# Side-chain replacements in a minibinder against a DUF177 domain-containing protein

A surface that mixes carboxylates with exposed hydrophobic groups poses a chemical problem: a binder must cover the greasy patches without stripping water from charges it cannot compensate. The site examined here, on a DUF177 domain-containing protein from Campylobacterales, was such a surface. All structures and outcomes below came from prediction, and none from experiment.

Target sequence: MKIEFRKITPNPTPFLLEREGYRCEGSFRKLSQKVVEITFHLSAESRLQCDRCASEYEHVIDEDMTLQVADGRFEGEDLDVIEFFDHVVDFDAIAVSEIETVRSDYHLCPACKENQGE

Starting binder sequence: DKKEKKKIILESLLKSIKRLIEKYLSFFLYFAKGRGDEKSEKKFRNFASLFARELRKIIKKKIDKLFN

The two are predicted to dock like this:
């Protein structure tokens, strides 16, 4: 789902993304001429491989988040503002990016996690 | 004990960075090989912004664990 920055208003607009692999539900609103705030709940499941025992397991992603996106280069001090250079907000790219952050992290299966700190 | 914790955190950080790089390797190779037009440049800049934020989040999480 892509929405042009110029079409976004200061009034919160609800959105729902349902995809094979993830679901995002939340709202977005314009904070300034070039900045949009997005608040949403991300639901996803990802099959991961345990970094200790190599067992495959299902990891549940179930997180609330608030983030900012900018139309072009963001000149402020917040380094975590996502920049889009084609004048649209790509909500699928944001969701996939959050999932990839989780998938890229170091993970232990439930059994190895229980043995952590022995 | 602190040395064992730091080693575990460092190993997990290196693995996380490696996975992130491997995921986006095809985009890096595409940009390095191609002579992108303006549309391709904008796609790469969008990707770079997302990648930079992902990397910062992973690094910050590990740094917080070191000092927590």
């Amino acid at each position: 789902m892509k929405i042009e920055f110029r079409k976004i208003t200061p009034n919160p607009t609800p959105f729902l993304l349902e995809r094979e692999g993830y679901r995002c539900e939340g709202s977005f609103r314009k904070l300034s001429q070039k900045v949009v705030e997005i608040t949403f709940h991300l639901s996803a499941e990802s099959r991961l491989q345990c970094d200790r025992c190599a067992s495959e397991y299902e990891h549940v992603i179930d997180e609330d988040m608030t983030l900012q996106v900018a139309d072009g280069r963001f000149e402020g001090e917040d380094l975590d503002v996502i920049e889009f250079f084609d004048h649209v907000v790509d909500f699928d790219a944001i969701a996939v990016s959050e999932i990839e952050t989780v998938r890229s992290d170091y993970h232990l299966c439930p059994a190895c996690k229980e043995n952590q700190g022995e | 004990d602190k040395k064992e914790k730091k080693k575990i955190i460092l190993e997990s950080l290196l693995k996380s960075i490696k996975r992130l790089i491997e995921k986006y390797l095809s985009f890096f190779l595409y940009f390095a090989k191609g002579r992108g037009d303006e549309k391709s440049e904008k796609k790469f800049r969008n990707f770079a912004s997302l990648f930079a934020r992902e990397l910062r989040k992973i690094i910050k999480k590990k740094i917080d664990k070191l000092f927590n």

The 68-residue binder engaged the site with two helices. Helix 1 lay against the target's Glu100 and Ser104 to Tyr106, and also reached its Asp51. Helix 2 crossed the target's loop and strand from Leu79 to Asp86, continued over the helix bearing Ser97 and Glu98, and reached Asp105. Each variant was made from the running best and compared with it.

## 1. Arg53Lys/Glu54Arg

The Arg53Lys/Glu54Arg variant underperformed the starting design in silico. No reliable placement on the target emerged, so its contacts could not be read. Originally, Arg53 on helix 2 had formed a salt bridge to target Glu98, bonded to the Asp80 backbone and rested on Ile82, while binder Glu54 hydrogen-bonded to target Ser97. Losing the guanidinium group or reversing the neighboring charge may have disrupted this arrangement.

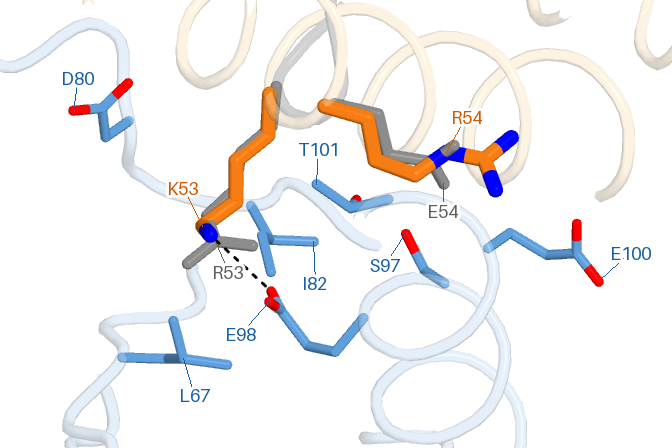
Arg53Lys/Glu54Arg near target Asp80, Ile82, Ser97 and Glu98, with old side chains in gray, new ones in orange and target residues in blue. The close-ups each come from a single predicted structure, whose polar contacts are dashed; only those that persist from model to model count as bonds in the text.

## 2. Leu20Ile/Lys42Trp/Arg53Leu

Together, Leu20Ile/Lys42Trp/Arg53Leu were predicted to be deleterious, and the binding geometry was again uncertain. Leu20 on helix 1 had touched target Ser104, and Lys42 on helix 2 had lain against target Phe85 and Asp86. Leucine at 53 could not reproduce arginine's polar bonds, a plausible cost, although no single replacement could be blamed.

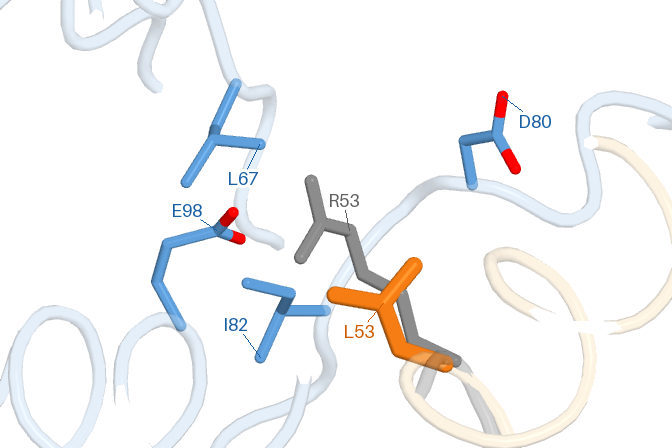
Arg53Leu with target Leu67, Asp80, Ile82 and Glu98.

## 3. Arg53His

Arg53His was predicted to be neutral. The imidazole hydrogen-bonded to target Asp80 and Glu98 and stayed against Ile82, while binder Lys57 gained contact with target Thr101 and binder Leu50 left target Ser97. The salt bridge from position 53 thus appeared dispensable when a polar ring reached the same partners.

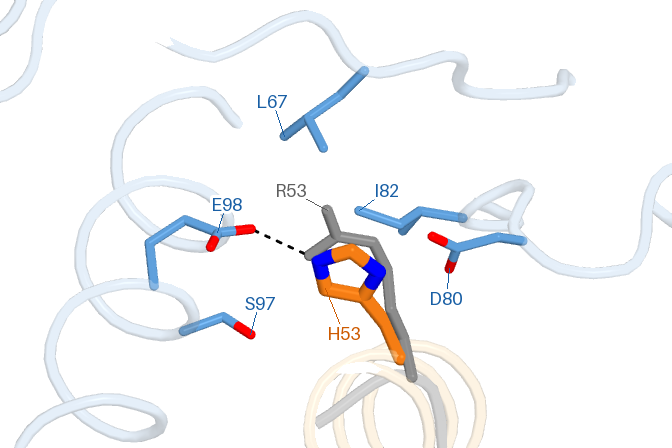
Arg53His among target Asp80, Ile82 and Glu98.

## 4. Ser16Phe/Leu50Val

Ser16Phe/Leu50Val performed about as well in silico as the starting design. On helix 1, Phe16 forfeited serine's hydrogen bonds to target residues 104 to 106 and only grazed Ser104, and binder Arg19 lost its salt bridge to target Asp51. On helix 2, the shorter Val50 kept target Ile82 but exchanged Ala93 and Ser97 for Phe84. New contacts, including binder Ile8 with target Tyr106, may have offset the losses.

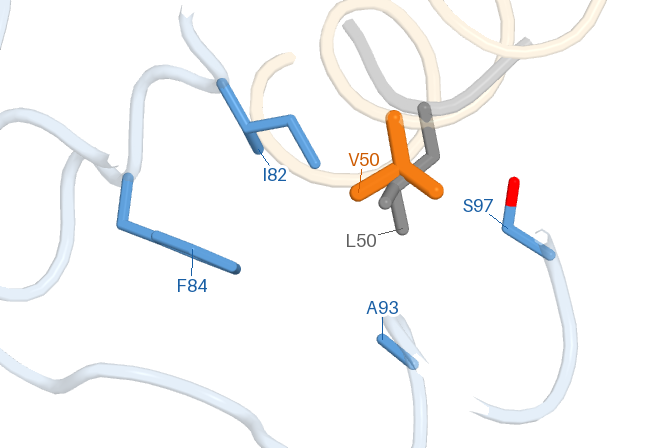
Leu50Val with target Ile82, Phe84, Ala93 and Ser97.

## 5. Ser26Pro

Ser26Pro was computed to be favorable and became the running best. Neither residue at this helix 1 position made lasting contact with the target, and binder Leu50 actually withdrew from target Ala93 and Ser97. The contacts did not explain the gain. Proline restricts the backbone, so an effect on the binder's shape was possible.

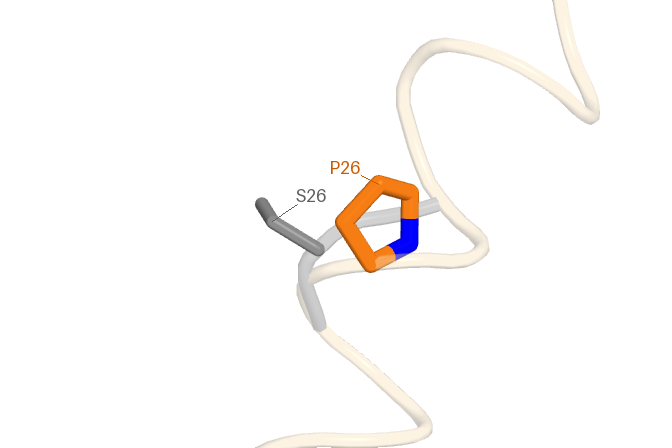
Ser26Pro, with no target residue near enough to be drawn.

## 6. Ala52Lys/Lys62Tyr

The helix 2 pair Ala52Lys/Lys62Tyr was predicted to stabilize the complex and was carried forward. Tyr62 replaced a salt bridge to target Asp105 with a hydrogen bond and close packing. Lys52 brushed target Leu79 and Glu83, which alanine had not reached, and binder Arg56 settled against target Asp80 while releasing the Leu79 backbone. Either the broader cover of Asp105 or the added charge near Glu83 could have helped.

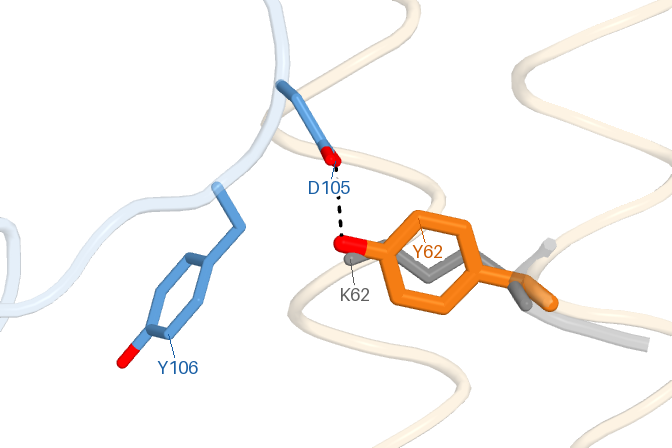
Lys62Tyr beside target Asp105 and Tyr106.

## 7. Ser12Glu

With Ser12Glu, the design was expected to be a stronger binder, and it became the running best. Glutamate on helix 1 leaned on target Tyr106 as serine had, so the contacts offered no clear reason. Its greater helix propensity, or its negative charge within a lysine-rich helix, may have steadied the binder.

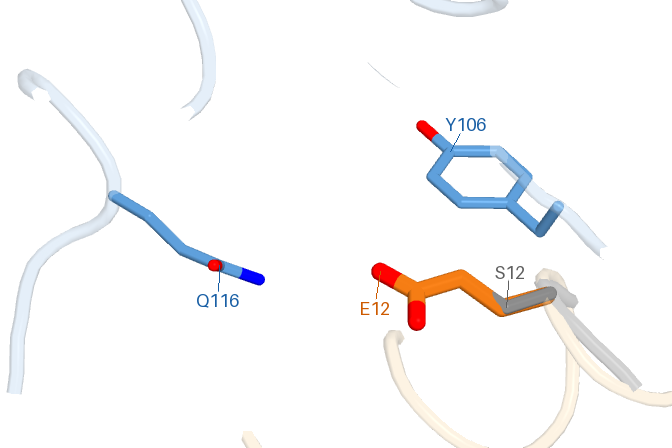
Ser12Glu with target Tyr106 and Gln116.

## 8. Lys61Arg

Lys61Arg was computed to be unfavorable. Arginine preserved the salt bridge from helix 2 to target Asp105 but lost lysine's packing against that residue. The broad guanidinium group may have fitted less well, although this small difference in contacts was at most a partial explanation.

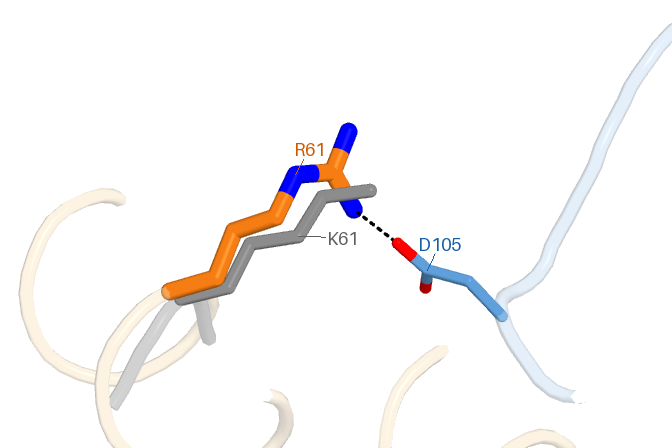
Lys61Arg next to target Asp105.

## 9. Ser49His

Ser49His was predicted to destabilize the complex. Serine on helix 2 had hydrogen-bonded to the backbone of target Glu83. Histidine kept that bond and added others to the Glu83 side chain and Val81 backbone, while also touching Ile82. However, binder Leu50 lost target Ile82, and binder Arg53 and Arg56 lost, respectively, their packing and salt bridge with target Asp80. The larger ring seemed to gain its contacts at its neighbors' expense.

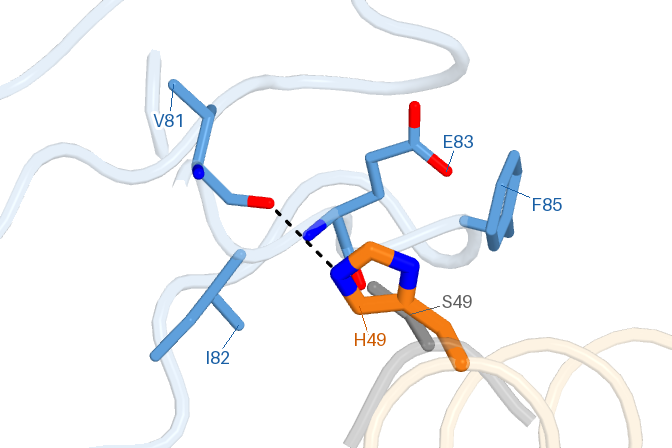
Ser49His alongside target Val81, Ile82, Glu83 and Phe85.

## 10. Glu54Gln

The computed effect of Glu54Gln was negligible. The amide on helix 2 bonded to the backbone of target Ser97 and newly to Thr101. Binder Leu50 regained target Ala93 and Ser97, while binder Arg53 no longer lay closely against target Asp80. Removing a negative charge near an acidic helix suited the local chemistry, but evidently was not sufficient alone.

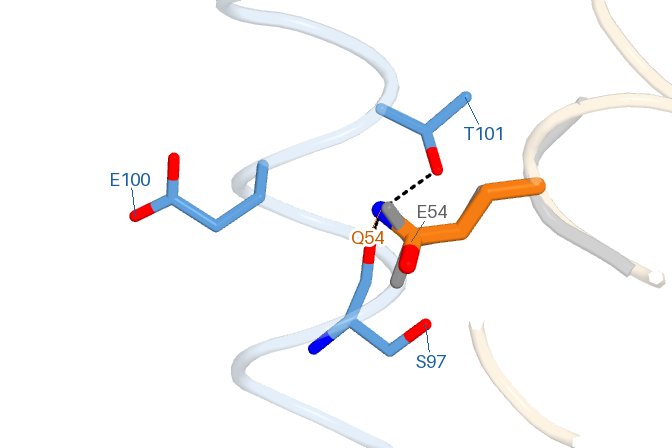
Glu54Gln facing target Ser97, Glu100 and Thr101.

## 11. Lys42Ile/Arg53Tyr/Glu54Gln

Lys42Ile/Arg53Tyr/Glu54Gln outperformed the running best in silico and replaced it. Ile42 retained lysine's contacts with target Phe85 and Asp86. Tyr53 gave up arginine's polar bonds and lay across target Leu67, Asp80 and Ile82, while Gln54 hydrogen-bonded to target Ser97 and Thr101 and touched Glu98. Binder Lys60 gained a salt bridge to target Asp80, and Lys61 loosened its packing on target Asp105.

Because Glu54Gln alone had been neutral, the gain probably involved at least one of the other replacements. Better cover of the hydrophobic patches was a reasonable but unisolated explanation.

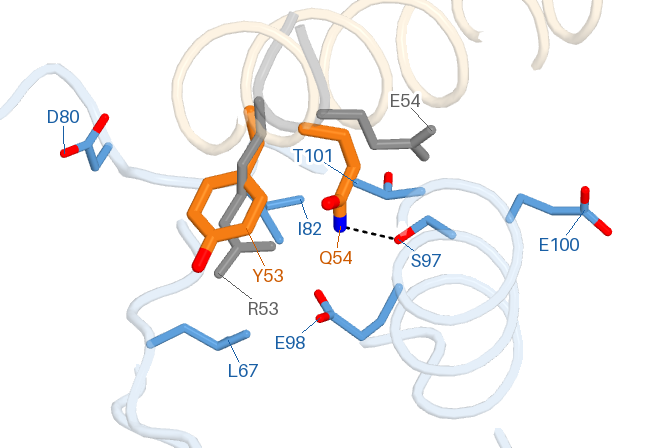
Arg53Tyr/Glu54Gln with target Leu67, Asp80, Ile82, Ser97, Glu98 and Thr101.

## 12. Lys5Arg/Ser16Ala/Ile58Met

Lys5Arg/Ser16Ala/Ile58Met left predicted binding essentially unchanged. Position 5 on helix 1 remained clear of the target. Ala16 touched target Asp105 but lacked serine's hydrogen bonds to it and to the Tyr106 backbone. On helix 2, Met58 reached target Ser104 and Asp105 instead of Thr101, which binder Leu20 now contacted. The serine hydroxyl seemed unnecessary in this combination.

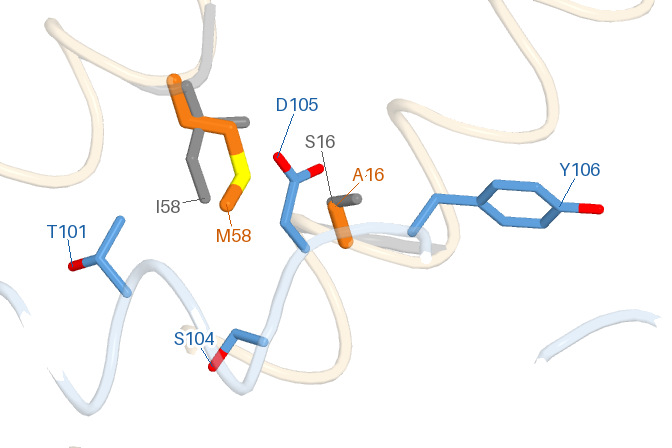
Ser16Ala/Ile58Met near target Thr101, Ser104, Asp105 and Tyr106.

## 13. Ser16Ala/Leu55Ile/Ile58Met

Ser16Ala/Leu55Ile/Ile58Met was predicted to be neutral. Ala16 again lost the hydrogen bonds, and both it and Met58 rested on target Asp105. Position 55 on helix 2 made no persistent target contact with either side chain. Binder Leu20 and Leu50 picked up target Thr101 and Ile94, respectively, perhaps compensating for the missing hydroxyl.

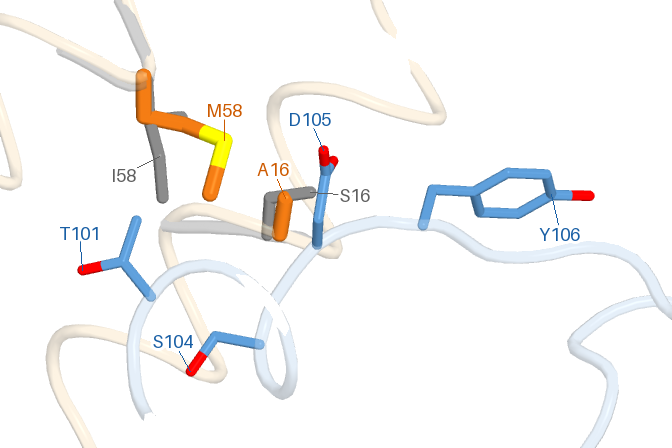
Ser16Ala/Ile58Met with target Thr101 and Ser104 to Tyr106.

## 14. Ile58Met

By itself, Ile58Met neither outperformed nor underperformed the running best in silico. The longer, flexible side chain shifted from target Thr101 to Asp105, and binder Leu20 took up the contact with Thr101. This looked like an even exchange of packing, and it suggested that methionine had not masked a substantial cost of Ser16Ala.

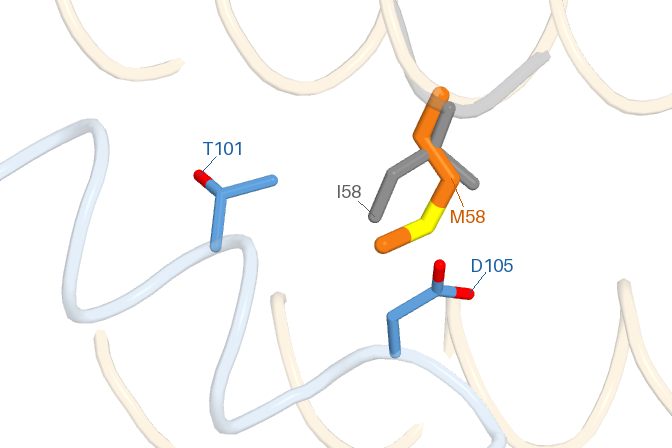
Ile58Met with target Thr101 and Asp105.

## 15. Glu11Phe/Ile58Met

Glu11Phe/Ile58Met was computed to make little difference. Phe11 on helix 1 skimmed target Tyr106, with which glutamate had made no stable contact. Met58 only lightly met target Thr101, Ser104 and Asp105, and binder Leu20 again reached Thr101. An aromatic ring so peripheral probably buried too little surface to matter.

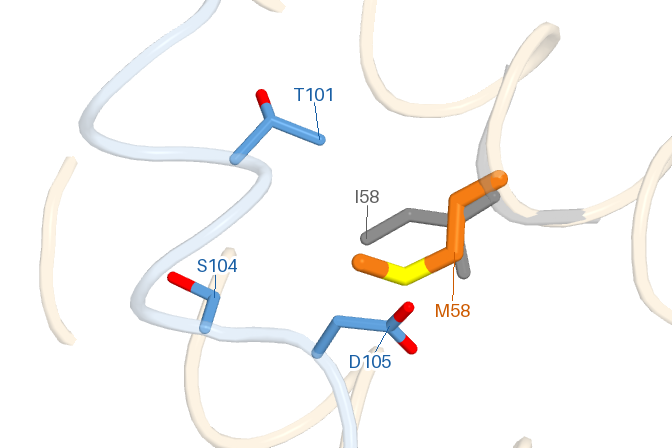
Ile58Met near target Thr101, Ser104 and Asp105.

## 16. Glu12Pro/Lys57Arg

The Glu12Pro/Lys57Arg variant was expected to be a weaker binder. Pro12 still touched target Tyr106, and Arg57 on helix 2 kept the salt bridge to target Glu98. Binder Lys60 lost its pairing with target Asp80, although Arg56 regained the target's Leu79 backbone. Proline lacks a backbone amide hydrogen and may have distorted helix 1, but its effect could not be separated from arginine's.

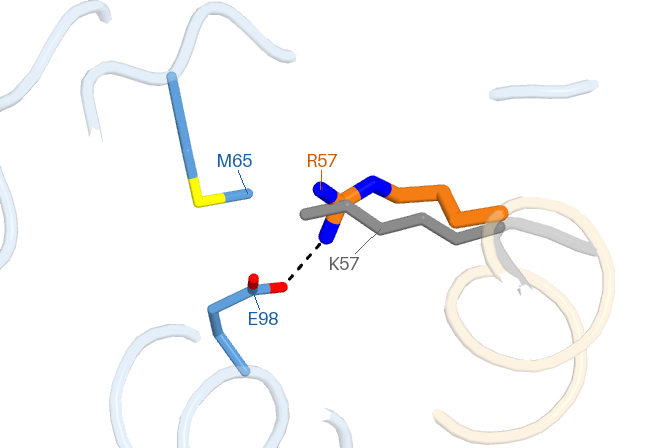
Lys57Arg with target Met65 and Glu98.

## 17. Arg56Thr

For Arg56Thr, the predicted effect was neutral. Threonine on helix 2 stayed against target Leu79 but surrendered the salt bridge to Asp80. Binder Lys60 still paired with that aspartate, and binder Lys52 formed a new salt bridge to target Glu83. The charges along this edge therefore appeared partly redundant.

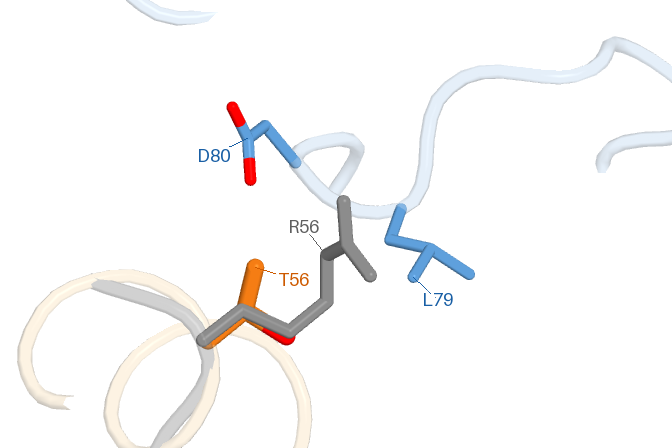
Arg56Thr beside target Leu79 and Asp80.

## 18. Ile8Arg

Ile8Arg matched the running best in silico. Neither side chain at this helix 1 position engaged the target consistently, which probably explained why exchanging a hydrophobic group for a charged one mattered so little.

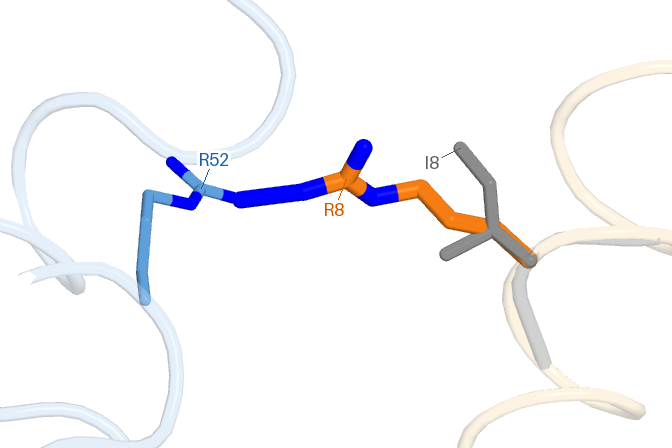
Ile8Arg with target Arg52.

## The best design and the requirements of the site

The best design was variant 11, which combined Ser12Glu/Ser26Pro/Lys42Ile/Ala52Lys/Arg53Tyr/Glu54Gln/Lys62Tyr. It far outperformed the starting design in silico, and its interface was predicted with confidence.

Final binder sequence: DKKEKKKIILEELLKSIKRLIEKYLPFFLYFAKGRGDEKSEIKFRNFASLFKYQLRKIIKKYIDKLFN

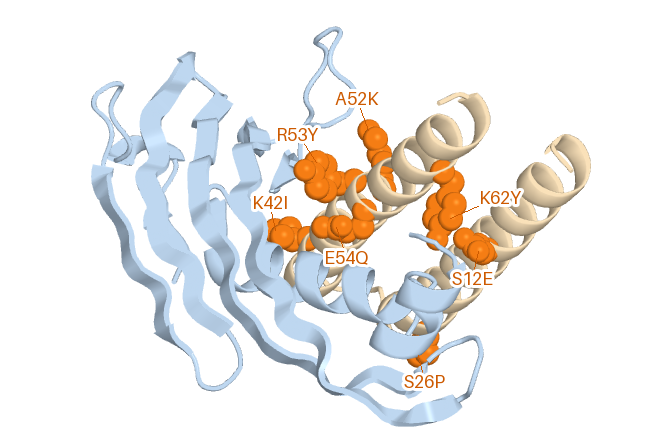
The final complex, with the target in pale blue, the binder in pale orange and side chains that differ from the start as orange spheres.

On helix 2, the predictions favored nonpolar or aromatic cover for the target's hydrophobic residues: Ile42 on Phe85, Leu50 on Ile82, and Tyr53 on Leu67 and Ile82. Polar binder residues lay between them, with Asn46 and a small Ser49 bonding to the target backbone and Gln54 to its Ser97 and Thr101. Binder Arg56 and Lys60 paired with target Asp80, and Lys57 with Glu98, while target Asp105 received both Lys61 and the hydrogen-bonding ring of Tyr62. The replacements at 42, 52, 53, 54 and 62 were favorable only as tested in groups.

On helix 1, the favored design placed Glu12 against target Tyr106, the cations Lys15 and Arg19 at target Asp51, and Lys23 at target Glu100. Ser16 bonded to target Asp105, although alanine was tolerated, and Pro26 helped without touching the target.

The predictions argued against histidine at binder position 49 and arginine at 61. They also disfavored the combinations containing Lys53 with Arg54, Ile20 with Trp42 and Leu53, and Pro12 with Arg57. Overall, they favored covering the hydrophobic patches and pairing the surrounding carboxylates, while avoiding side chains whose new contacts displaced those of their neighbors.